Scientist: The target is L-2-amino-thiazoline-4-carboxylic acid hydrolase from [Clostridium] hylemonae, or possibly one domain of it.

Target sequence: MGRERETEINRNAIGHRAAWMGLIYDEAVKAGIDIEEVMRRAIARRGEQDGKKFRAKCEDITDLASFRKVFLDELGMNTFDMEVEECSAQDLKIQFHHCPLLAAWKDLGMDDAQCAKLCDIAMDGDRSIAGAMGLKFDLNGAIADGCATCSLHFHK

Starting binder, an 88-residue minibinder: GDDDDDGGESAEDKEIRKLIERLMEQMFFFPYDILKKLRKIKNRNGGNEEEREEALDLLEEEIEEFMDEMDRAVRAILRLIRAARRRR

Predicted structure:
Amino acid sequence: MGRERETEINRNAIGHRAAWMGLIYDEAVKAGIDIEEVMRRAIARRGEQDGKKFRAKCEDITDLASFRKVFLDELGMNTFDMEVEECSAQDLKIQFHHCPLLAAWKDLGMDDAQCAKLCDIAMDGDRSIAGAMGLKFDLNGAIADGCATCSLHFHK
Amino acid sequence: GDDDDDGGESAEDKEIRKLIERLMEQMFFFPYDILKKLRKIKNRNGGNEEEREEALDLLEEEIEEFMDEMDRAVRAILRLIRAARRRR
């Protein structure tokens, strides 16, 4: 394998939680219970909490280079196999080459439409982090939608 | 009823949705604490490899205990969802 133990632990923990999310979603839909709104609300609330912590740690909240330092670290970058495509005062563009959540949903046998929906719901976390930072967020492609990577863009 | 117009959702479905919301919030809170501990171990200067491996062993035990706890909660919610489906 060759991957660092901390990365493996983090990927496994993320995958386990993603599996719970996927199972609950699948079973609720089959039962006719609309849970998308509550899942998005919970993830957004958590993302807002994380975003406020990131904002408080930023040396300069007007500079996305400052945000990058608090939002990304080596563990997170290794976990999602991230590539920082652009980082300036106005823009932070990141490519995710691996998604442990998607891997878990595929292992559960979830189809492409289910995976795409769950991925979009989970992105409410990043959308809420951006909101807490006073930033806009665009998801310009996702592995769950058939792209080679997830393309995340935080900007003013 | 003025409150009965909330989309016609049953009391059972409302309770299931509330339980799911609470569980989802707890799942994401846990990852933050675990990531913080993983980062501390990863970024530690001057520690020897044996101490690092021992710290990771203890952290994995903590993770396993949390996962077992949450697995039980998830199974309980899944049983409620499945029972609700069977009643329909």

What does the site look like?

Colleague: It is mostly helical, with nonpolar target residues such as I9, W20, I24 and I43 among charged ones such as R5, E6, E27 and R45. The binder lays two helices across it. All structures and effects here come from prediction, with no binding measurements behind them.

Scientist: What do the binder edits R39->Y in helix 1 and D57->Y in helix 2 do together?

Colleague: This design is predicted to bind far more weakly. R39 forms a salt bridge with target D73, and D57 with target R5. Tyrosine supplies neither charge, which may matter, but the variant cannot be placed reliably and neither edit can be singled out. The starting design remains our template, the best so far.

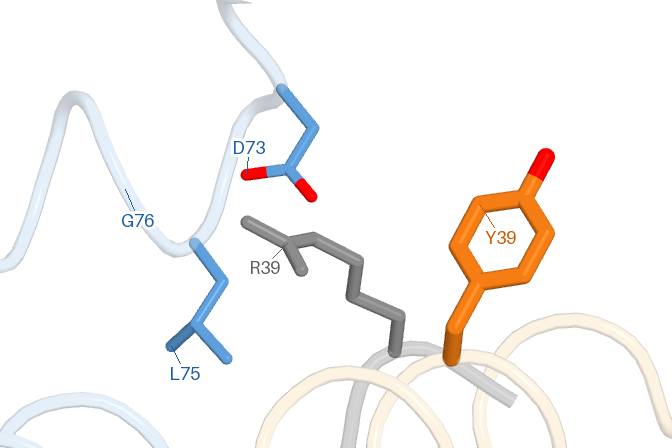
R39->Y near target D73, L75 and G76, with the old side chain gray, the new one orange and target residues blue. Only one of the repeated predictions is pictured each time, with dashes for its possible hydrogen bonds; some don't hold up in repeat predictions, and the text doesn't count them.

Scientist: What about I81->L, in helix 2?

Colleague: That edit is predicted to improve binding, and it enters the template. Both side chains rest against target E27 and A28, so the contacts don't explain the gain. Leucine generally suits a helix better than isoleucine, which may contribute.

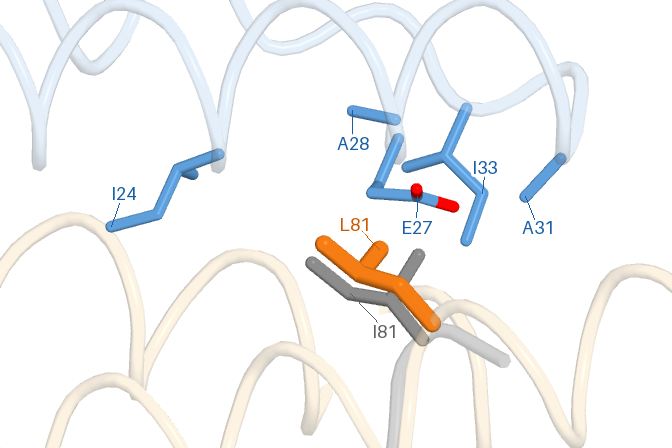
I81->L beside target E27, A28 and A31.

Scientist: And F28->H with K42->Q, both in helix 1?

Colleague: The pair is predicted to be harmless but no help, so the template stands. Histidine keeps the phenylalanine's contacts with target I43 and R46, though a backbone hydrogen bond to R46 goes. Glutamine still reaches target R3 and E6 but lets go of E74 and L75. Both positions seem to have some latitude.

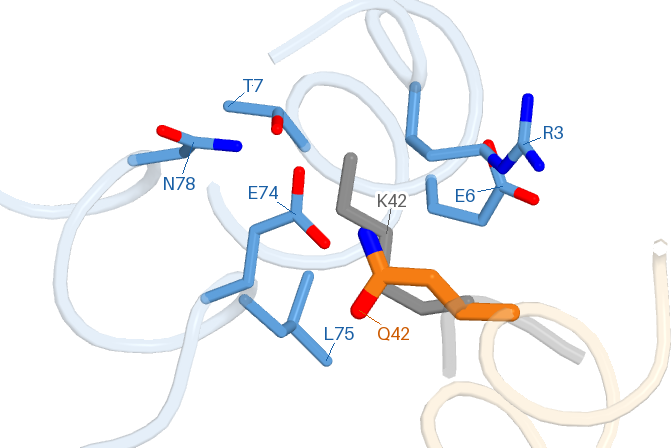
K42->Q among target R3, E6, E74 and L75.

Scientist: How does L56->I in helix 2 fare?

Colleague: The modelled interaction gets much weaker, and the edit is dropped. Leucine touches target R5 and E6, isoleucine only R5. Binder L38 also loses target N10, and binder K42 loses target E74. Branching closer to the backbone may disturb how this whole end sits.

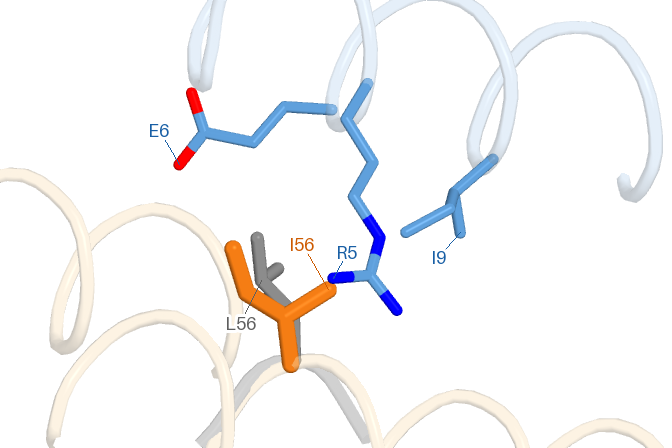
L56->I beside target R5, E6 and I9.

Scientist: What happens with P31->V in helix 1 and L78->I in helix 2?

Colleague: This design is predicted to bind more tightly and becomes the template. Proline has no consistent partner, whereas valine lies against target R17. Isoleucine keeps target E27 but gives up the leucine's contacts with L23 and I24.

Elsewhere, binder M24 gains target A42, binder I34 gains target A13, and binder Y32 hydrogen-bonds to target K53. Binder I16 and D71 lose nonpolar contact with target I33 and W20, respectively. Removing a proline may let helix 1 settle better, but the two edits share the credit.

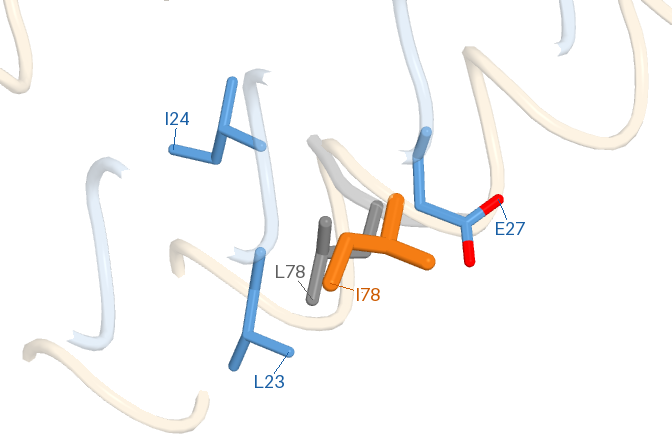
L78->I near target L23, I24 and E27.

Scientist: Suppose helix 2 takes L56->E.

Colleague: That is predicted to impair binding, so leucine stays. Glutamate keeps touching target R5 and I9 and forms a salt bridge with R5, but it puts negative charge near target E6. Binder R52 loses its bridge to E6, and binder K42 loses contact with target E4 and E74. Repulsion may outweigh the new attraction.

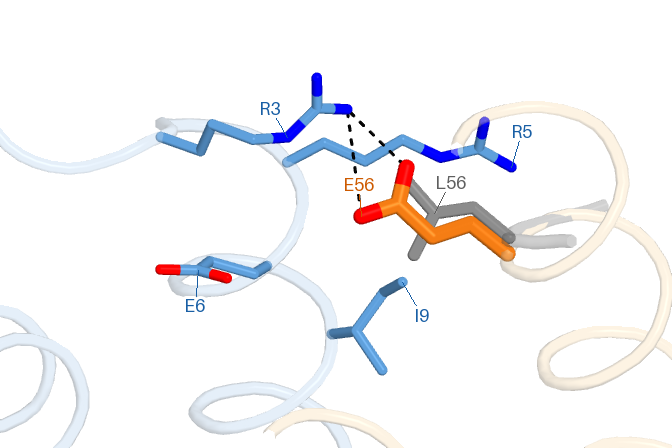
L56->E near target R5, E6 and I9.

Scientist: How about L38->K in helix 1 plus I77->M in helix 2?

Colleague: Together they are predicted to be harmful, and neither is kept. Leucine nestles among target E6, I9, N10 and L75, which lysine only grazes. Methionine preserves the isoleucine's contact with target I24. Other contacts come and go, including the loss of binder L35 against target L75. A charge in that partly nonpolar niche is the likelier cause, though it isn't tested alone.

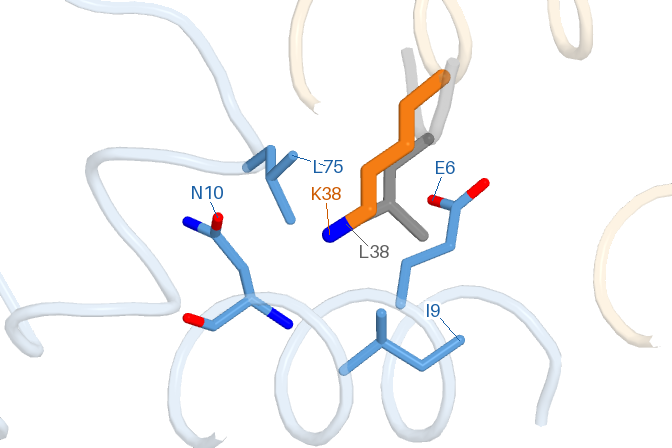
L38->K among target E6, I9, N10 and L75.

Scientist: And L35->Q, in helix 1?

Colleague: Predicted binding is about the same, so the template is unchanged. Leucine leans on target L75, while glutamine hydrogen-bonds to target N10, and binder R39 picks up L75. A polar contact apparently compensates for a nonpolar one here.

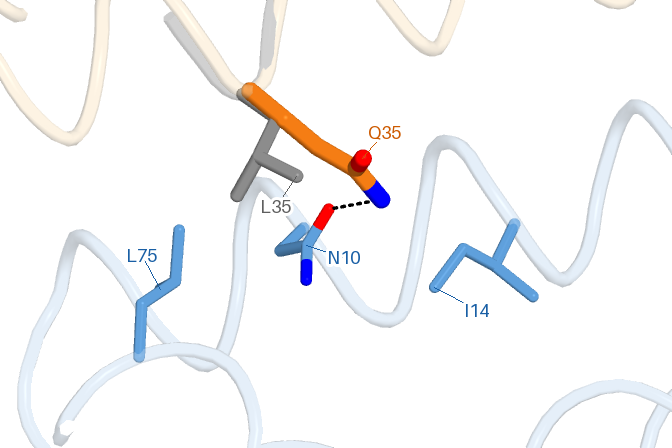
L35->Q near target N10, I14 and L75.

Scientist: What does A73->R do in helix 2?

Colleague: The modelled interaction hardly changes, and alanine stays. Neither residue makes lasting contact with the target, which probably explains why a large, charged side chain is tolerated.

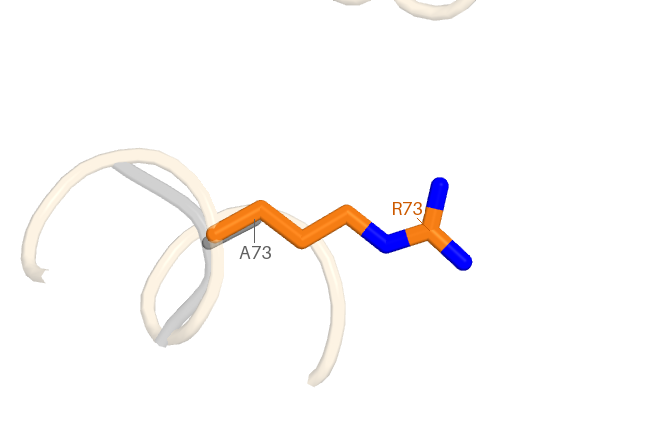
A73->R, with no target residue close enough to be drawn.

Scientist: Take D3->E in the opening loop with E21->D in helix 1.

Colleague: These are predicted to be neutral and aren't carried forward. Binder position 3 has no regular partner either way. E21 touches target V38 and bridges to R41 and R45, while the shorter aspartate holds only R45. The fuller reach seems dispensable.

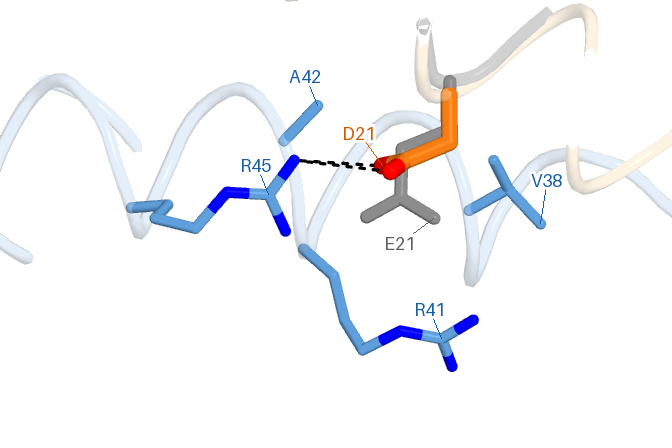
E21->D near target V38, R41 and R45.

Scientist: What about L56->W, in helix 2?

Colleague: It is predicted to bind much more weakly, so the template keeps leucine. Tryptophan touches the same target residues, R5, E6 and I9. However, binder K42 loses target E4 and E74 and forms a salt bridge with E6 instead. The bulky ring may shift its surroundings. All three replacements at 56 cost K42 its E74 contact, but so does the harmless design containing K42->Q, so that loss alone is a poor explanation.

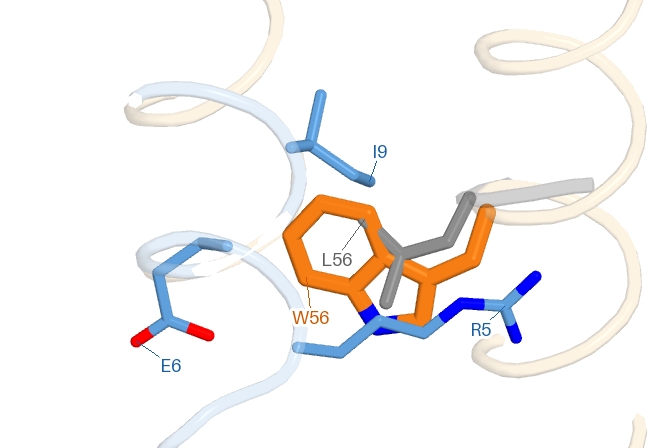
L56->W against target R5, E6 and I9.

Scientist: And E60->R with R82->K, both in helix 2?

Colleague: The modelled interaction gets weaker, and both are set aside. E60 bridges to target R5 and touches I9, whereas arginine loses both and brings positive charge near R5. Lysine at 82 still touches target E27 but lacks the arginine's salt bridge. Either electrostatic change could be responsible.

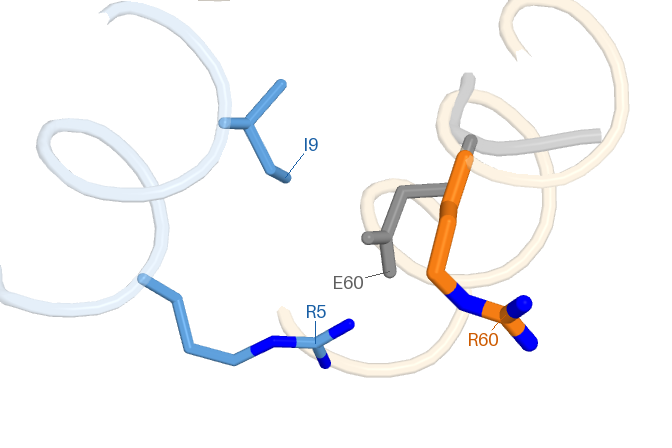
E60->R near target R5 and I9.

Scientist: What comes of M27->K in helix 1 and E53->R in helix 2?

Colleague: The pair is predicted to impair binding severely and is not adopted. In the template, M27 lies against target R17 and W20, and E53 bridges to target R5. Both edits could put positive charge near an arginine, but that is an inference, since the variant has no trustworthy placement.

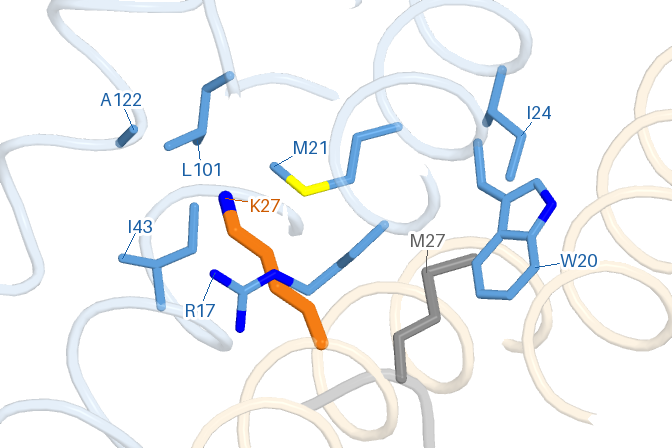
M27->K near target R17, W20 and M21, with the variant laid onto the earlier design's pose.

Scientist: How do D13->S and M27->F do, both in helix 1?

Colleague: Predicted binding holds level, and so the template stays. Serine touches target I33 as aspartate does. Phenylalanine retains the methionine's contacts with target R17 and W20 and adds I24. This spot seems to accept a nonpolar ring without rewarding it.

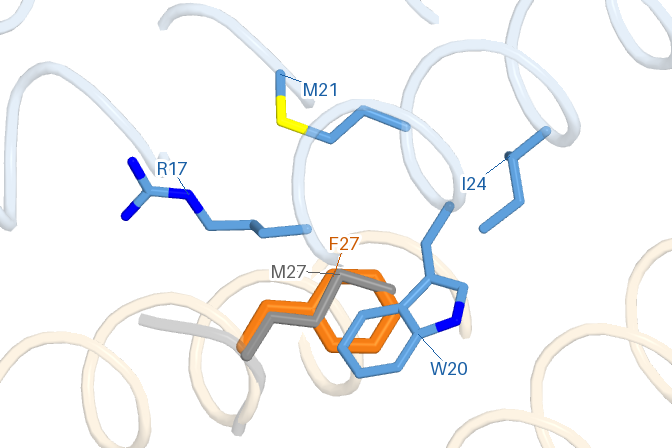
M27->F beside target R17, W20 and I24.

Scientist: What about E53->D, in helix 2?

Colleague: It is predicted to be harmless, with no gain to carry forward. The shorter acid preserves the salt bridge with target R5, and a backbone hydrogen bond to R5 appears. Length seems to matter little here.

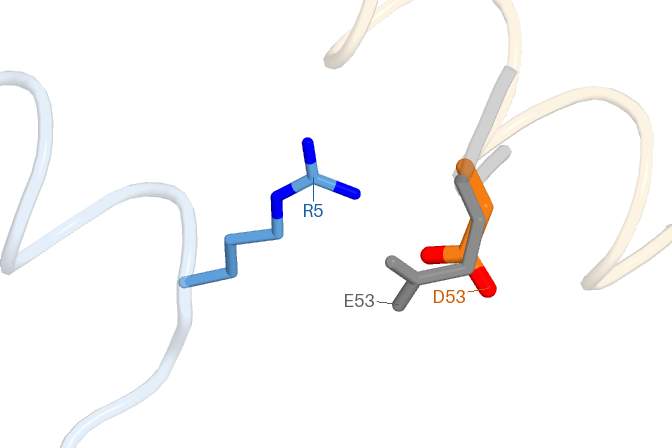
E53->D beside target R5.

Scientist: And R88->K, in the binder's tail?

Colleague: The modelled interaction is essentially unchanged, and arginine stays. Either residue hydrogen-bonds to the backbone of target A31, so lysine appears to do the same job.

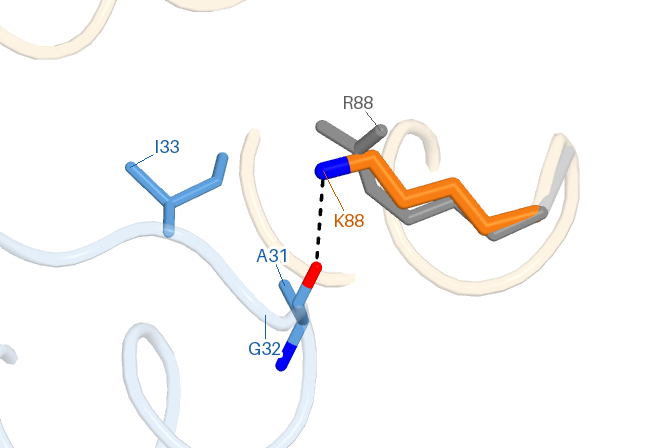
R88->K near target A31, G32 and I33.

Scientist: What does E53->H do in helix 2?

Colleague: This design is predicted to bind about as well as the template, which stands. The salt bridge with target R5 gives way to hydrogen bonding with the same residue. Position 53 therefore doesn't seem to require negative charge.

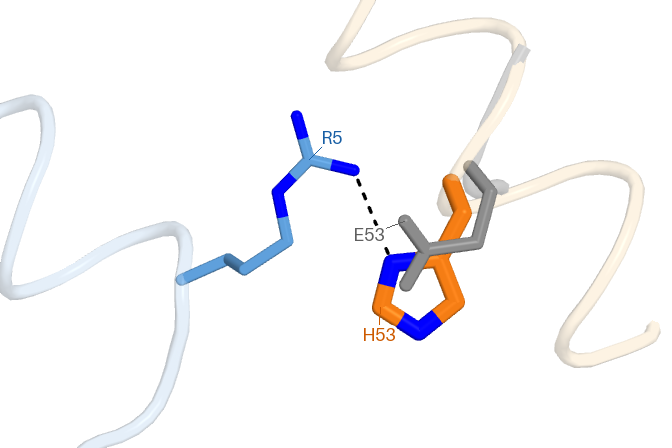
E53->H beside target R5.

Scientist: And M24->L with E25->Y, in helix 1?

Colleague: They are predicted to make little difference and aren't kept. Leucine retains the methionine's contacts with target M39 and A42, trading I43 for M21 and V38. Tyrosine replaces the glutamate's salt bridge to target R45 with a hydrogen bond and lies against A42 and R45. Binder E21 loses its R45 bridge too, so the new contacts may just offset the losses.

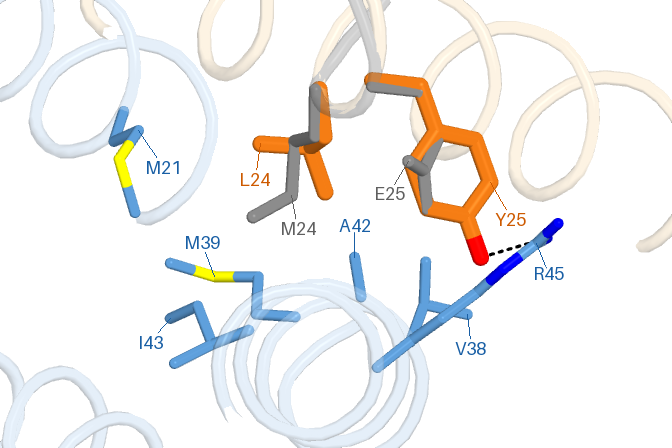
M24->L and E25->Y near target M21, M39, A42 and R45.

Scientist: So which design is best overall?

Colleague: The template carrying P31->V, L78->I and I81->L. It is predicted to bind far more tightly than the start, and its modelled interface is confident.

Final sequence: GDDDDDGGESAEDKEIRKLIERLMEQMFFFVYDILKKLRKIKNRNGGNEEEREEALDLLEEEIEEFMDEMDRAVRAIIRLLRAARRRR

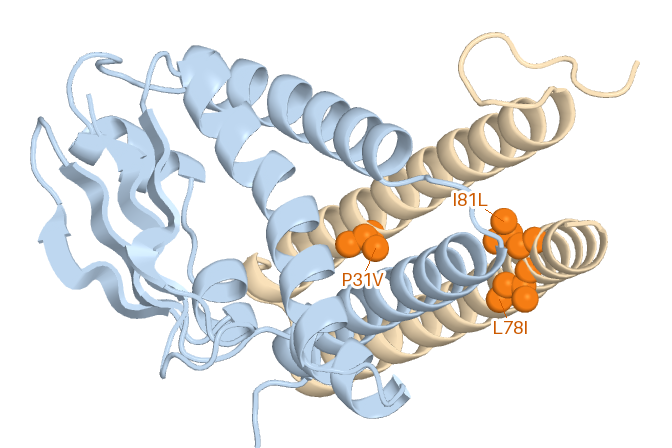
The whole final complex, with the target pale blue, the binder pale orange and the side chains that differ from the start as orange spheres.

Scientist: What does this target want from a binder?

Colleague: The predictions favor leucine at binder position 56, against target R5, E6 and I9, most clearly of all. They also favor leucine at 81, beside target E27 and A28, and the combination of V31 and I78. Nonpolar binder residues cover much of the site: L38 by target I9 and L75, M24 by M39 and I43, and M27, M67, M70 and V74 around W20, though the last three are untested.

Around these, the favored design pairs opposite charges: binder D57 and E60 with target R5, binder R39 with target D73, and binder R82 with target E27. Evidence for those comes only from paired edits. Binder positions 35, 53, 73 and 88 accept the changes tried singly.

The predictions argue against isoleucine, glutamate or tryptophan at 56. Less certainly, they discourage lysine at 27 or 38, positive charge facing target R5, and tyrosines replacing R39 and D57 together.